Mutations of a minibinder against endodeoxyribonuclease RusA from Bifidobacterium

Target sequence: MSAADHTIPGAPVVVFSVPGTPIPKARPRVYGGRGITPKRTRDAEKRIRDQFQARYPEFTPFDEPIQLAVTFWMPDRKTRDIDNLAKLVQDALNTIAYTDDRWIHELHAHLIQPDHKVIGTRGWRKRRAGDPLTWRHTLYEPHTSIRIQPTTINHK

Starting binder sequence: QEYPESKLTPEQLDIFMKLLEADDEEFGKLVEELVEDFGGSRQLKFDLQFLLLVREDPKEETEVAIVILAQYFGEEAAFEFLKKQ

Modelled complex:
């Protein structure tokens, strides 16, 4: 089983993080016969693949049921389409972390927004644009946390 | 894109161990301290923030902690951590 080759004793777990504001998968559009894949989408997928390969340079993709857990650390509290955020990650890692995205039997997707209040000069106040990003009082910058492991949800 | 090649010191490992037992407010302070001591590594900061996501589940915390220990402190540190669990 390929995952065991890349883990420390205990569990076959893939864990890595991708810098940058999470980017949603672009929807296909037709513009007078032109197909355009936005550079933002291509760059975001490449960042995910590069970070995975840096931590797991000779990974044998999972070829079995897996759980994919993704957490998106957002730069603000604006509404986001979490399923499109997750789709970009799924597509980026297809054939690299797993042989086919049909192996994803569990998908856990979480959206992290910065804390509603920040500490100001006179105590806690409402967050404003440009304030440092915190979650549970811990300073962060936007990124994506990714965990992959085998699942027994459909135990044979 | 590549992970840092330098390893954390035994003193920095002590900070990491305290981080695993900290409440949320102390956790944040220890993350900044450890990352600053490690030259401001963004990847270390992201990996430590991964612990914040999972620290309420002892099994998940142990799994992520092992990955971090192996990556930044060496496999010996990860094995020593496992023995204490």
């Amino acid at each position: 089983m390929s995952a065991a080759d890349h883990t420390i004793p205990g569990a076959p777990v893939v864990v890595f993080s991708v810098p940058g504001t999470p980017i949603p998968k672009a929807r296909p559009r037709v513009y007078g016969g032109r197909g355009i894949t936005p550079k933002r989408t291509r760059d975001a997928e490449k960042r995910i693949r590069d970070q995975f390969q840096a931590r797991y340079p000779e990974f044998t993709p999972f070829d079995e049921p897996i759980q994919l857990a993704v957490t998106f650390w957002m730069p603000d509290r604006k509404t986001r389409d979490i399923d499109n955020l997750a789709k970009l990650v799924q597509d980026a890692l297809n054939t690299i972390a797993y042989t086919d995205d049909r192996w994803i039997h569990e998908l856990h997707a979480h959206l992290i927004q910065p804390d509603h209040k920040v500490i100001g000069t006179r105590g806690w106040r409402k967050r404003r644009a440009g304030d440092p990003l915190t979650w549970r009082h811990t300073l962060y910058e936007p990124h994506t946390s990714i965990r992959i492991q085998p699942t027994t949800i459909n135990h044979k | 894109q590549e992970y840092p090649e330098s390893k954390l010191t035994p003193e920095q490992l002590d900070i990491f161990m305290k981080l695993l037992e900290a409440d949320d407010e102390e956790f944040g302070k220890l993350v900044e301290e450890l990352v600053e001591d490690f030259g401001g590594s963004r990847q270390l900061k992201f990996d430590l923030q991964f612990l914040l996501l999972v620290r309420e589940d002892p099994k998940e915390e142990t799994e992520v902690a092992i990955v971090i220990l192996a990556q930044y402190f060496g496999e010996e540190a990860a094995f020593e951590f496992l023995k204490k669990q």

All structures and effects described here were computational predictions, and none was confirmed by experiment.

The prediction for F46Y was weaker binding than the starting design, which remained the incumbent. Phe46, in binder helix 3, lay against target Ser17, Pro19, Glu141 and His143. Tyrosine kept most of this packing but met Glu141 through a hydrogen bond, which may not have repaid the cost of drawing a hydroxyl out of water.

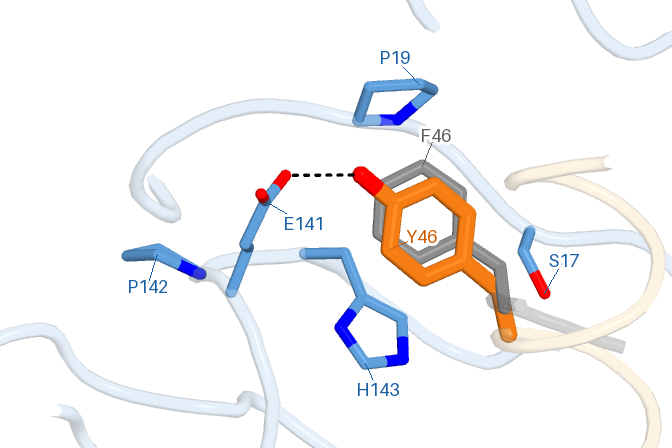
F46Y beside target Ser17, Pro19, Glu141 and His143, with the old side chain gray, the new one orange and target residues blue. The close-ups each come from a single predicted structure, whose polar contacts are dashed; only those that persist from model to model count as bonds in the text.

The variant combining L53V and Q71N was predicted to bind far better and became the incumbent. In helix 3, valine retained leucine's contacts with target Thr71, Trp73 and Trp135 and exchanged Ile112 for His110. In helix 4, Gln71 had rested on target Arg55, whereas Asn71 hydrogen-bonded to target Tyr56. The shorter side chains may have let the helices settle more comfortably, although neither mutation could be credited alone.

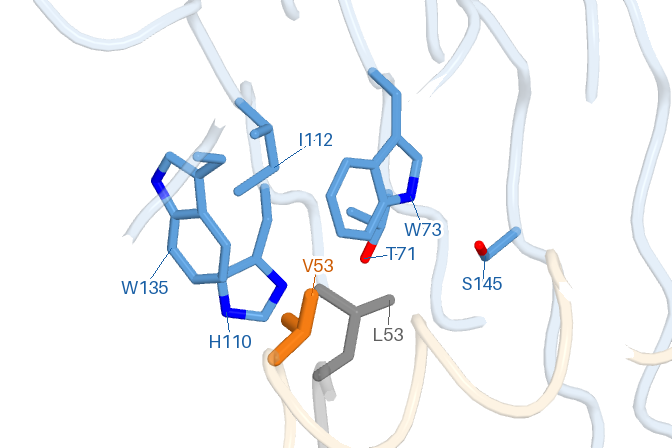
L53V among target Thr71, Trp73, His110, Ile112 and Trp135.

For F50Q, the model expected binding to hold, and the incumbent was retained. Phe50 in helix 3 covered target Val15, Ser145 and Arg147. Glutamine lost Val15 but hydrogen-bonded to target Thr71 and Arg147, so polar contacts plausibly compensated for the missing ring.

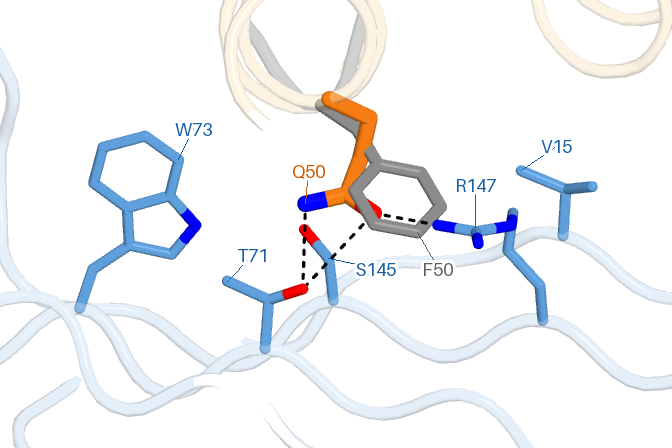
F50Q with target Val15, Thr71, Ser145 and Arg147.

Introducing E75S left predicted affinity essentially unchanged, and it was not adopted. Glu75 in helix 5 had touched target His6, while serine made no lasting contact, suggesting that the original contact contributed little.

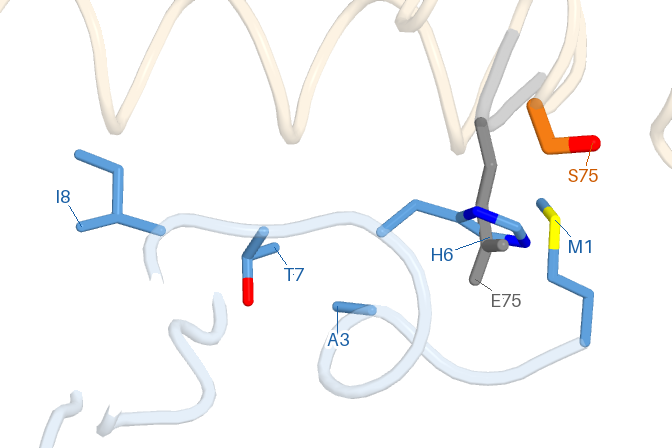
E75S near target His6, Thr7 and Ile8.

The call for Q43S was no appreciable change in predicted binding, so the incumbent stood. Gln43 in helix 3 hydrogen-bonded to target Gln51, whereas the shorter serine only grazed target Arg55. The bond appeared dispensable, perhaps because water could satisfy the same polar groups.

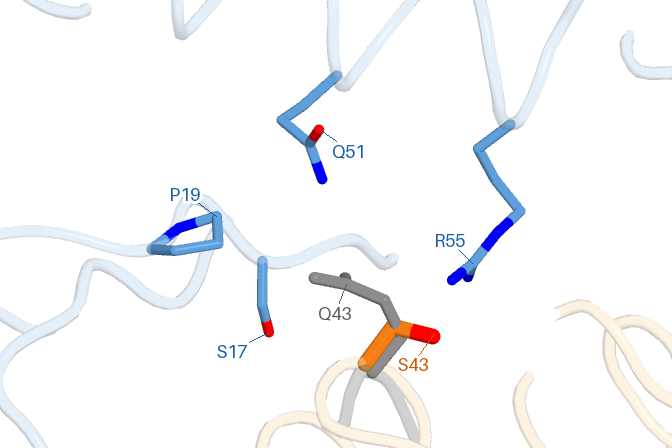
Q43S near target Gln51 and Arg55.

Mutation E75V gave predicted binding level with the incumbent and was set aside. Valine traded the glutamate's contact with target His6 for packing against Thr7 and Ile8. Together with the serine result, this suggested that binder position 75 tolerated quite different chemistries without profiting from them.

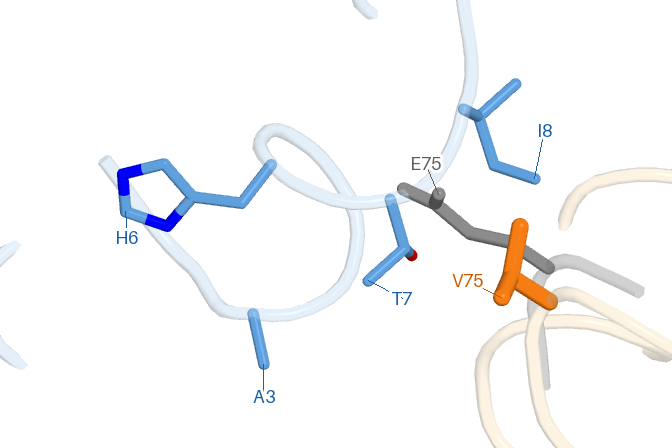
E75V beside target His6, Thr7 and Ile8.

For N71I, binding was expected to stay about the same, and Asn71 was kept. Isoleucine gave up the hydrogen bond to target Tyr56 and leaned on target Arg55, which binder Tyr72 no longer touched. Either the bond mattered little or nonpolar packing replaced it; asparagine itself was apparently not essential.

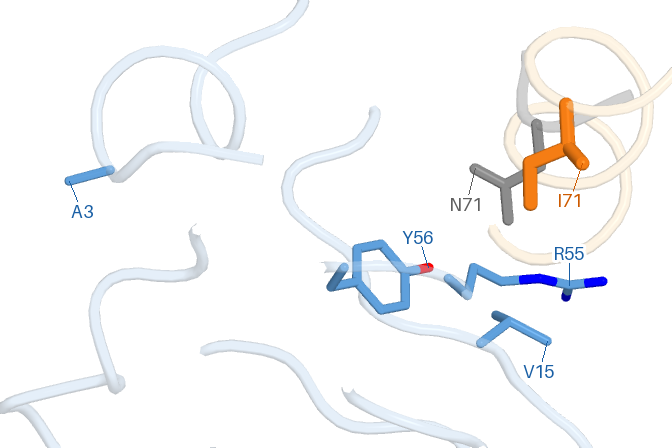
N71I with target Arg55 and Tyr56.

Introducing D24H with Q43F lowered predicted affinity, and both were discarded. Asp24, in a binder loop, formed a salt bridge with target Arg136. Histidine lost that pairing, although it packed against Trp135 and Arg136 and its backbone hydrogen-bonded to Thr138. Phe43 replaced the hydrogen bond to target Gln51 with packing on Gln51 and Pro19. The lost charge pair was a plausible cause, but the bulky phenylalanine could also have contributed.

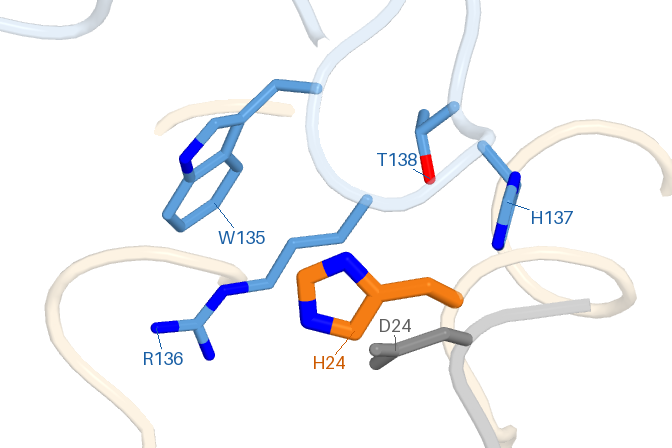
D24H beside target Trp135, Arg136 and Thr138.

The prediction for L52Y with E75D was much weaker binding, leaving the incumbent in place. Leu52 in helix 3 had packed against target Trp135 and Arg136, and Glu75 against His6. The variant could not be placed reliably on the target, so its contacts were unknown. Since position 75 had tolerated other changes, crowding by Tyr52 seemed the likelier explanation, though it was not tested separately.

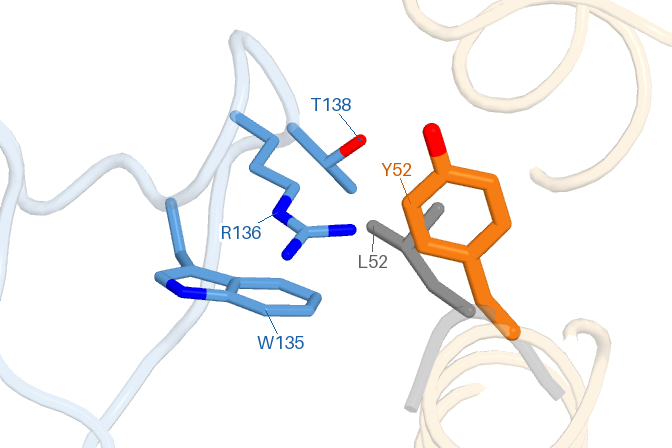
L52Y with target Trp135, Arg136 and Thr138.

Mutation E5K improved predicted binding and was carried forward into the new incumbent. Neither glutamate nor lysine at this binder loop position made a persistent target contact. Elsewhere, binder Tyr3 gained packing on target Arg55 and Asn71 gained hydrogen bonds involving target Val15 and Arg55, while binder Asp47 and Glu63 lost salt bridges. The effect was presumably indirect, and the contacts did not clearly explain it.

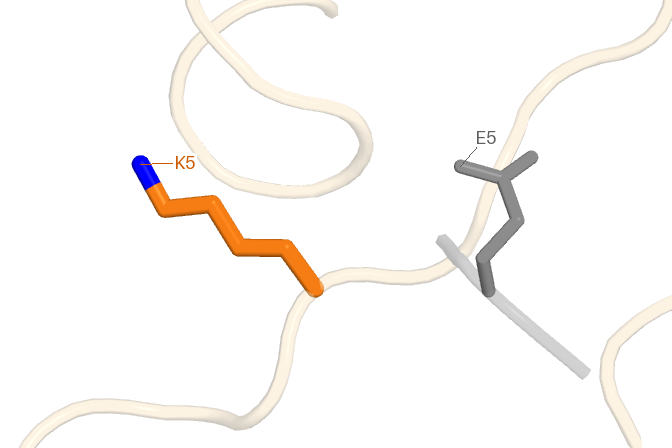
E5K, with the old binder overlaid on the new pose and no target residue near enough to be drawn.

For E25K, the model expected binding to remain steady, and the incumbent was unchanged. Glu25, in a binder loop, rested on target His137, which lysine only brushed; binder Glu63 regained its salt bridge to target Arg147. Tolerance of a charge reversal suggested that position 25 was peripheral.

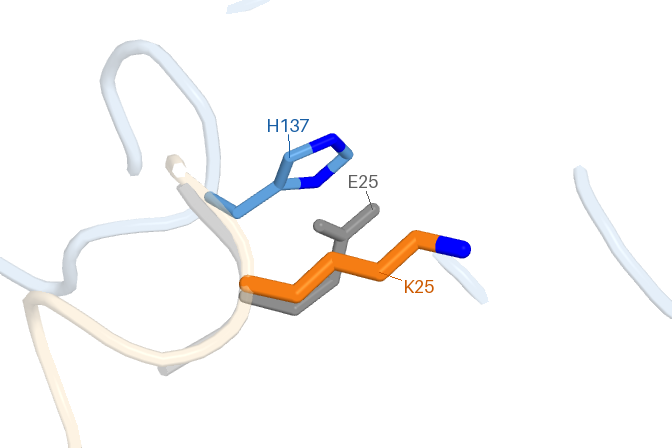
E25K beside target His137.

Introducing E2I with V53F sharply decreased predicted affinity, and neither was kept. Binder loop residue 2 hardly reached the target in either form. Phe53 gained target Ile112 but lost Trp73, and neighboring binder residues Gln49 and Leu52 lost packing on target Trp73 and Arg136, respectively. The ring was probably too large for the site, although E2I could not be excluded as a cause.

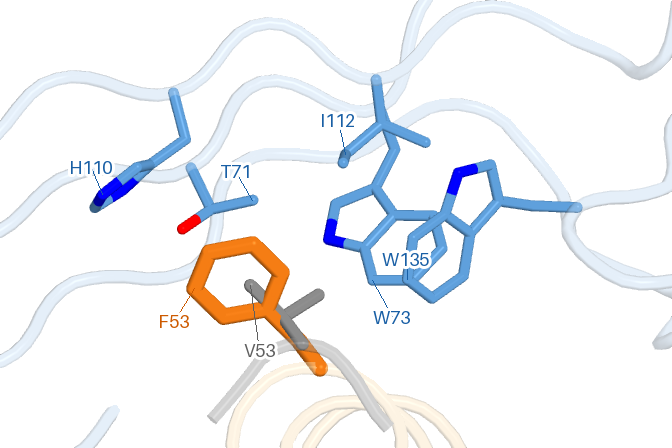
V53F among target Thr71, Trp73, His110, Ile112 and Trp135.

The call for V67M was a large drop in predicted binding, so valine stayed. Val67 in helix 4 sat against target Val15, and methionine extended to Pro12 and Val13 as well. However, binder Asn71, one turn away, lost its hydrogen bonds with target Arg55 and Tyr56. The longer side chain may have wedged the helix out of position despite touching more of the target.

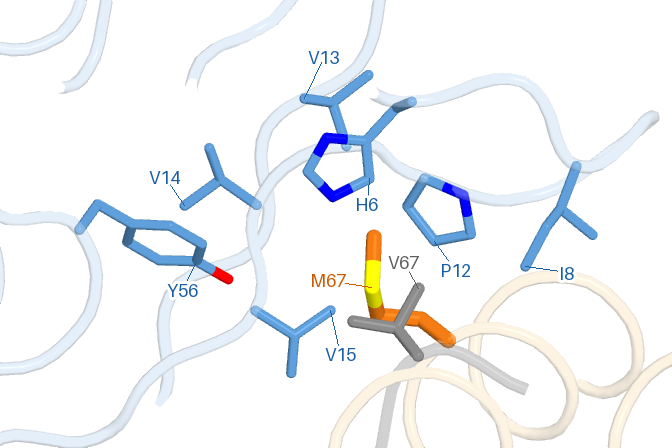
V67M with target Pro12, Val13, Val15 and Tyr56.

Mutation R42F greatly weakened predicted binding relative to the incumbent and was rejected. Arg42 in helix 3 formed a salt bridge with target Glu141, whereas phenylalanine only packed against Pro19. Nonpolar contact apparently could not replace a positive partner for the carboxylate.

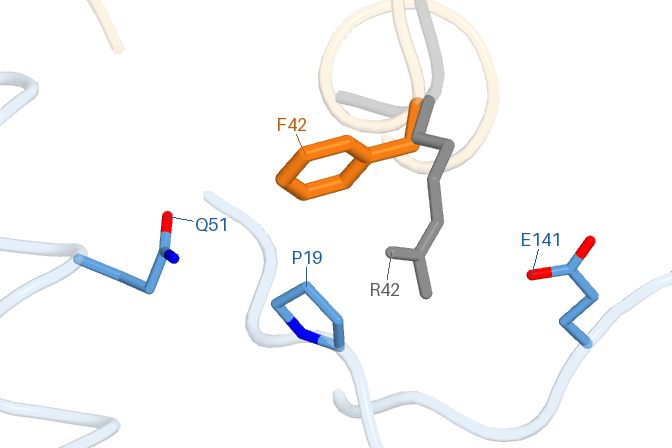
R42F near target Pro19 and Glu141.

For F46L, the model expected binding to rise, and this variant became the incumbent. Leucine touched the same target residues as phenylalanine: Ser17, Pro19, Glu141 and His143. Nearby, binder Arg42 gained packing on Pro19 and Asp47 a hydrogen bond to the Ser17 backbone, while binder Phe27 reached target Thr138. Given the tyrosine result, a smaller nonpolar side chain seemed to suit this patch, perhaps by letting its neighbors approach more closely.

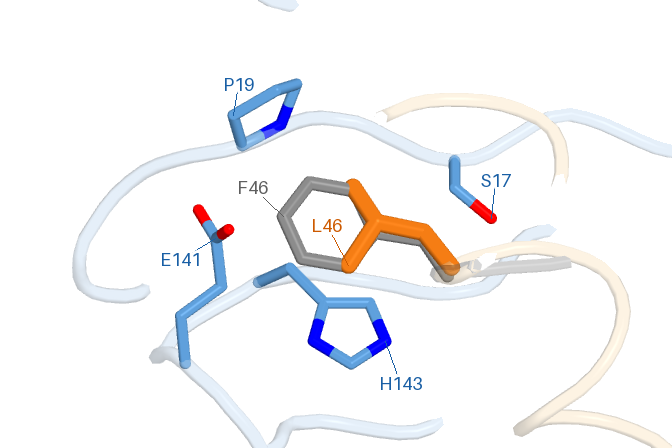
F46L against target Ser17, Pro19, Glu141 and His143.

Introducing V53Q markedly reduced predicted affinity, and Val53 was retained. Glutamine touched the same target residues, Thr71, Trp73, His110 and Trp135, and added a hydrogen bond to Thr71. Binder Phe27 and Gln49, however, lost contact with target Thr138, and Leu52 shifted there from Arg136. A longer, polar side chain probably fitted poorly among the aromatic rings, at a cost that the hydrogen bond did not cover.

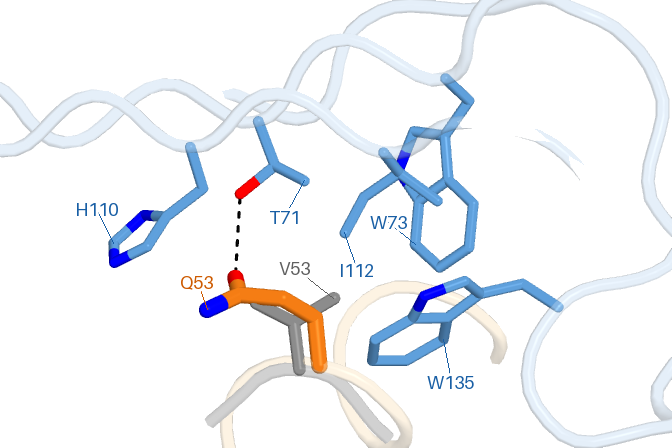
V53Q among target Thr71, Trp73, His110 and Trp135.

The prediction for Y3N with D24H was weaker binding, and the incumbent remained. Tyr3, in a binder loop, had hydrogen-bonded to target Gln51 and packed against Ala54 and Arg55; asparagine kept none of these contacts. His24 again lacked the salt bridge to target Arg136, though it hydrogen-bonded with Trp135 and Thr138. Both variants containing D24H thus fared worse, consistent with a useful charge pair, but each carried another mutation that might have been responsible.

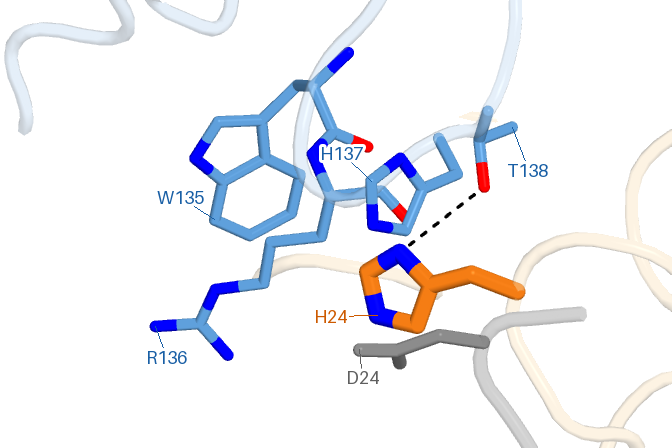
D24H with target Trp135, Arg136 and Thr138.

Mutation F50Q, now applied to the incumbent carrying Lys5 and Leu46, weakened predicted binding and was not adopted. Glutamine again lost target Val15 and hydrogen-bonded to Arg147, but this time made no bond to target Thr71. Less complete compensation for the ring could explain the difference from the earlier neutral result, suggesting that tolerance depended on the surrounding binder.

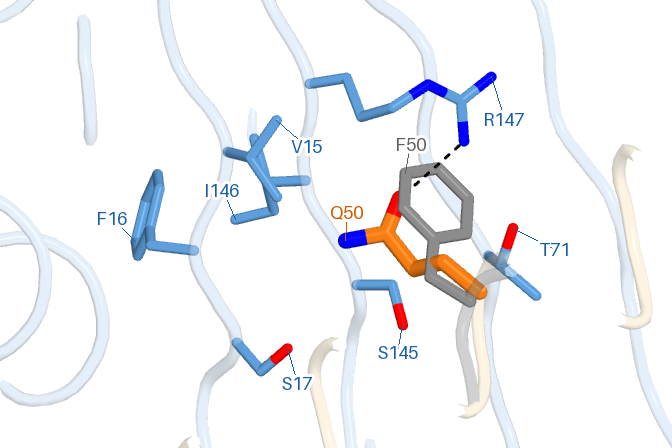
F50Q with target Val15, Thr71, Ser145 and Arg147.

The best design overall carried E5K, F46L, L53V and Q71N. It had a confidently modelled interface and was predicted to bind far better than the starting design.

Final binder sequence: QEYPKSKLTPEQLDIFMKLLEADDEEFGKLVEELVEDFGGSRQLKLDLQFLLVVREDPKEETEVAIVILANYFGEEAAFEFLKKQ

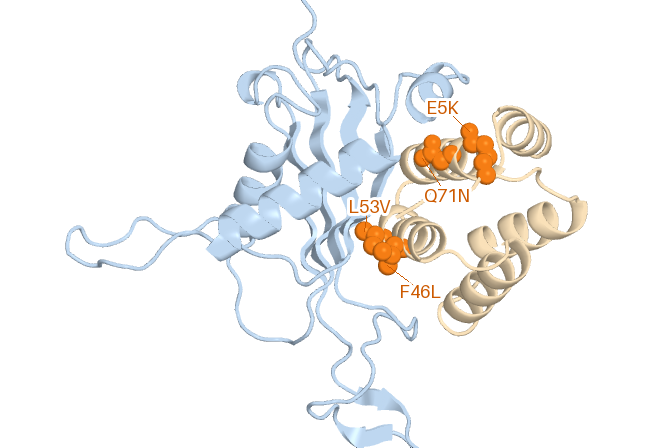
The final complex, with the target pale blue, the binder pale orange and side chains differing from the start shown as orange spheres.

Overall, the predictions favored an interface centered on compact nonpolar side chains from binder helices 3 and 4. These were leucine at 46 against target Ser17, Pro19, Glu141 and His143, valine at 53 among target Thr71, Trp73, His110 and Trp135, and valine at 67 against target Val15. Leucine at 52 was preferred on less direct evidence, and phenylalanine was the more dependable choice at 50. Around this core, the predictions favored arginine at 42 opposite target Glu141 and, more tentatively, aspartate at 24 opposite Arg136 and tyrosine at 3 against Ala54 and Arg55. Lysine at 5 helped without a steady contact, while binder positions 25, 43, 71 and 75 accepted the single substitutions made in the improved designs. The predictions disfavored larger side chains at 46, 53 and 67, added polarity at 46 and 53, and loss of the salt bridge at 42, even when the replacement offered a new hydrogen bond or more packing.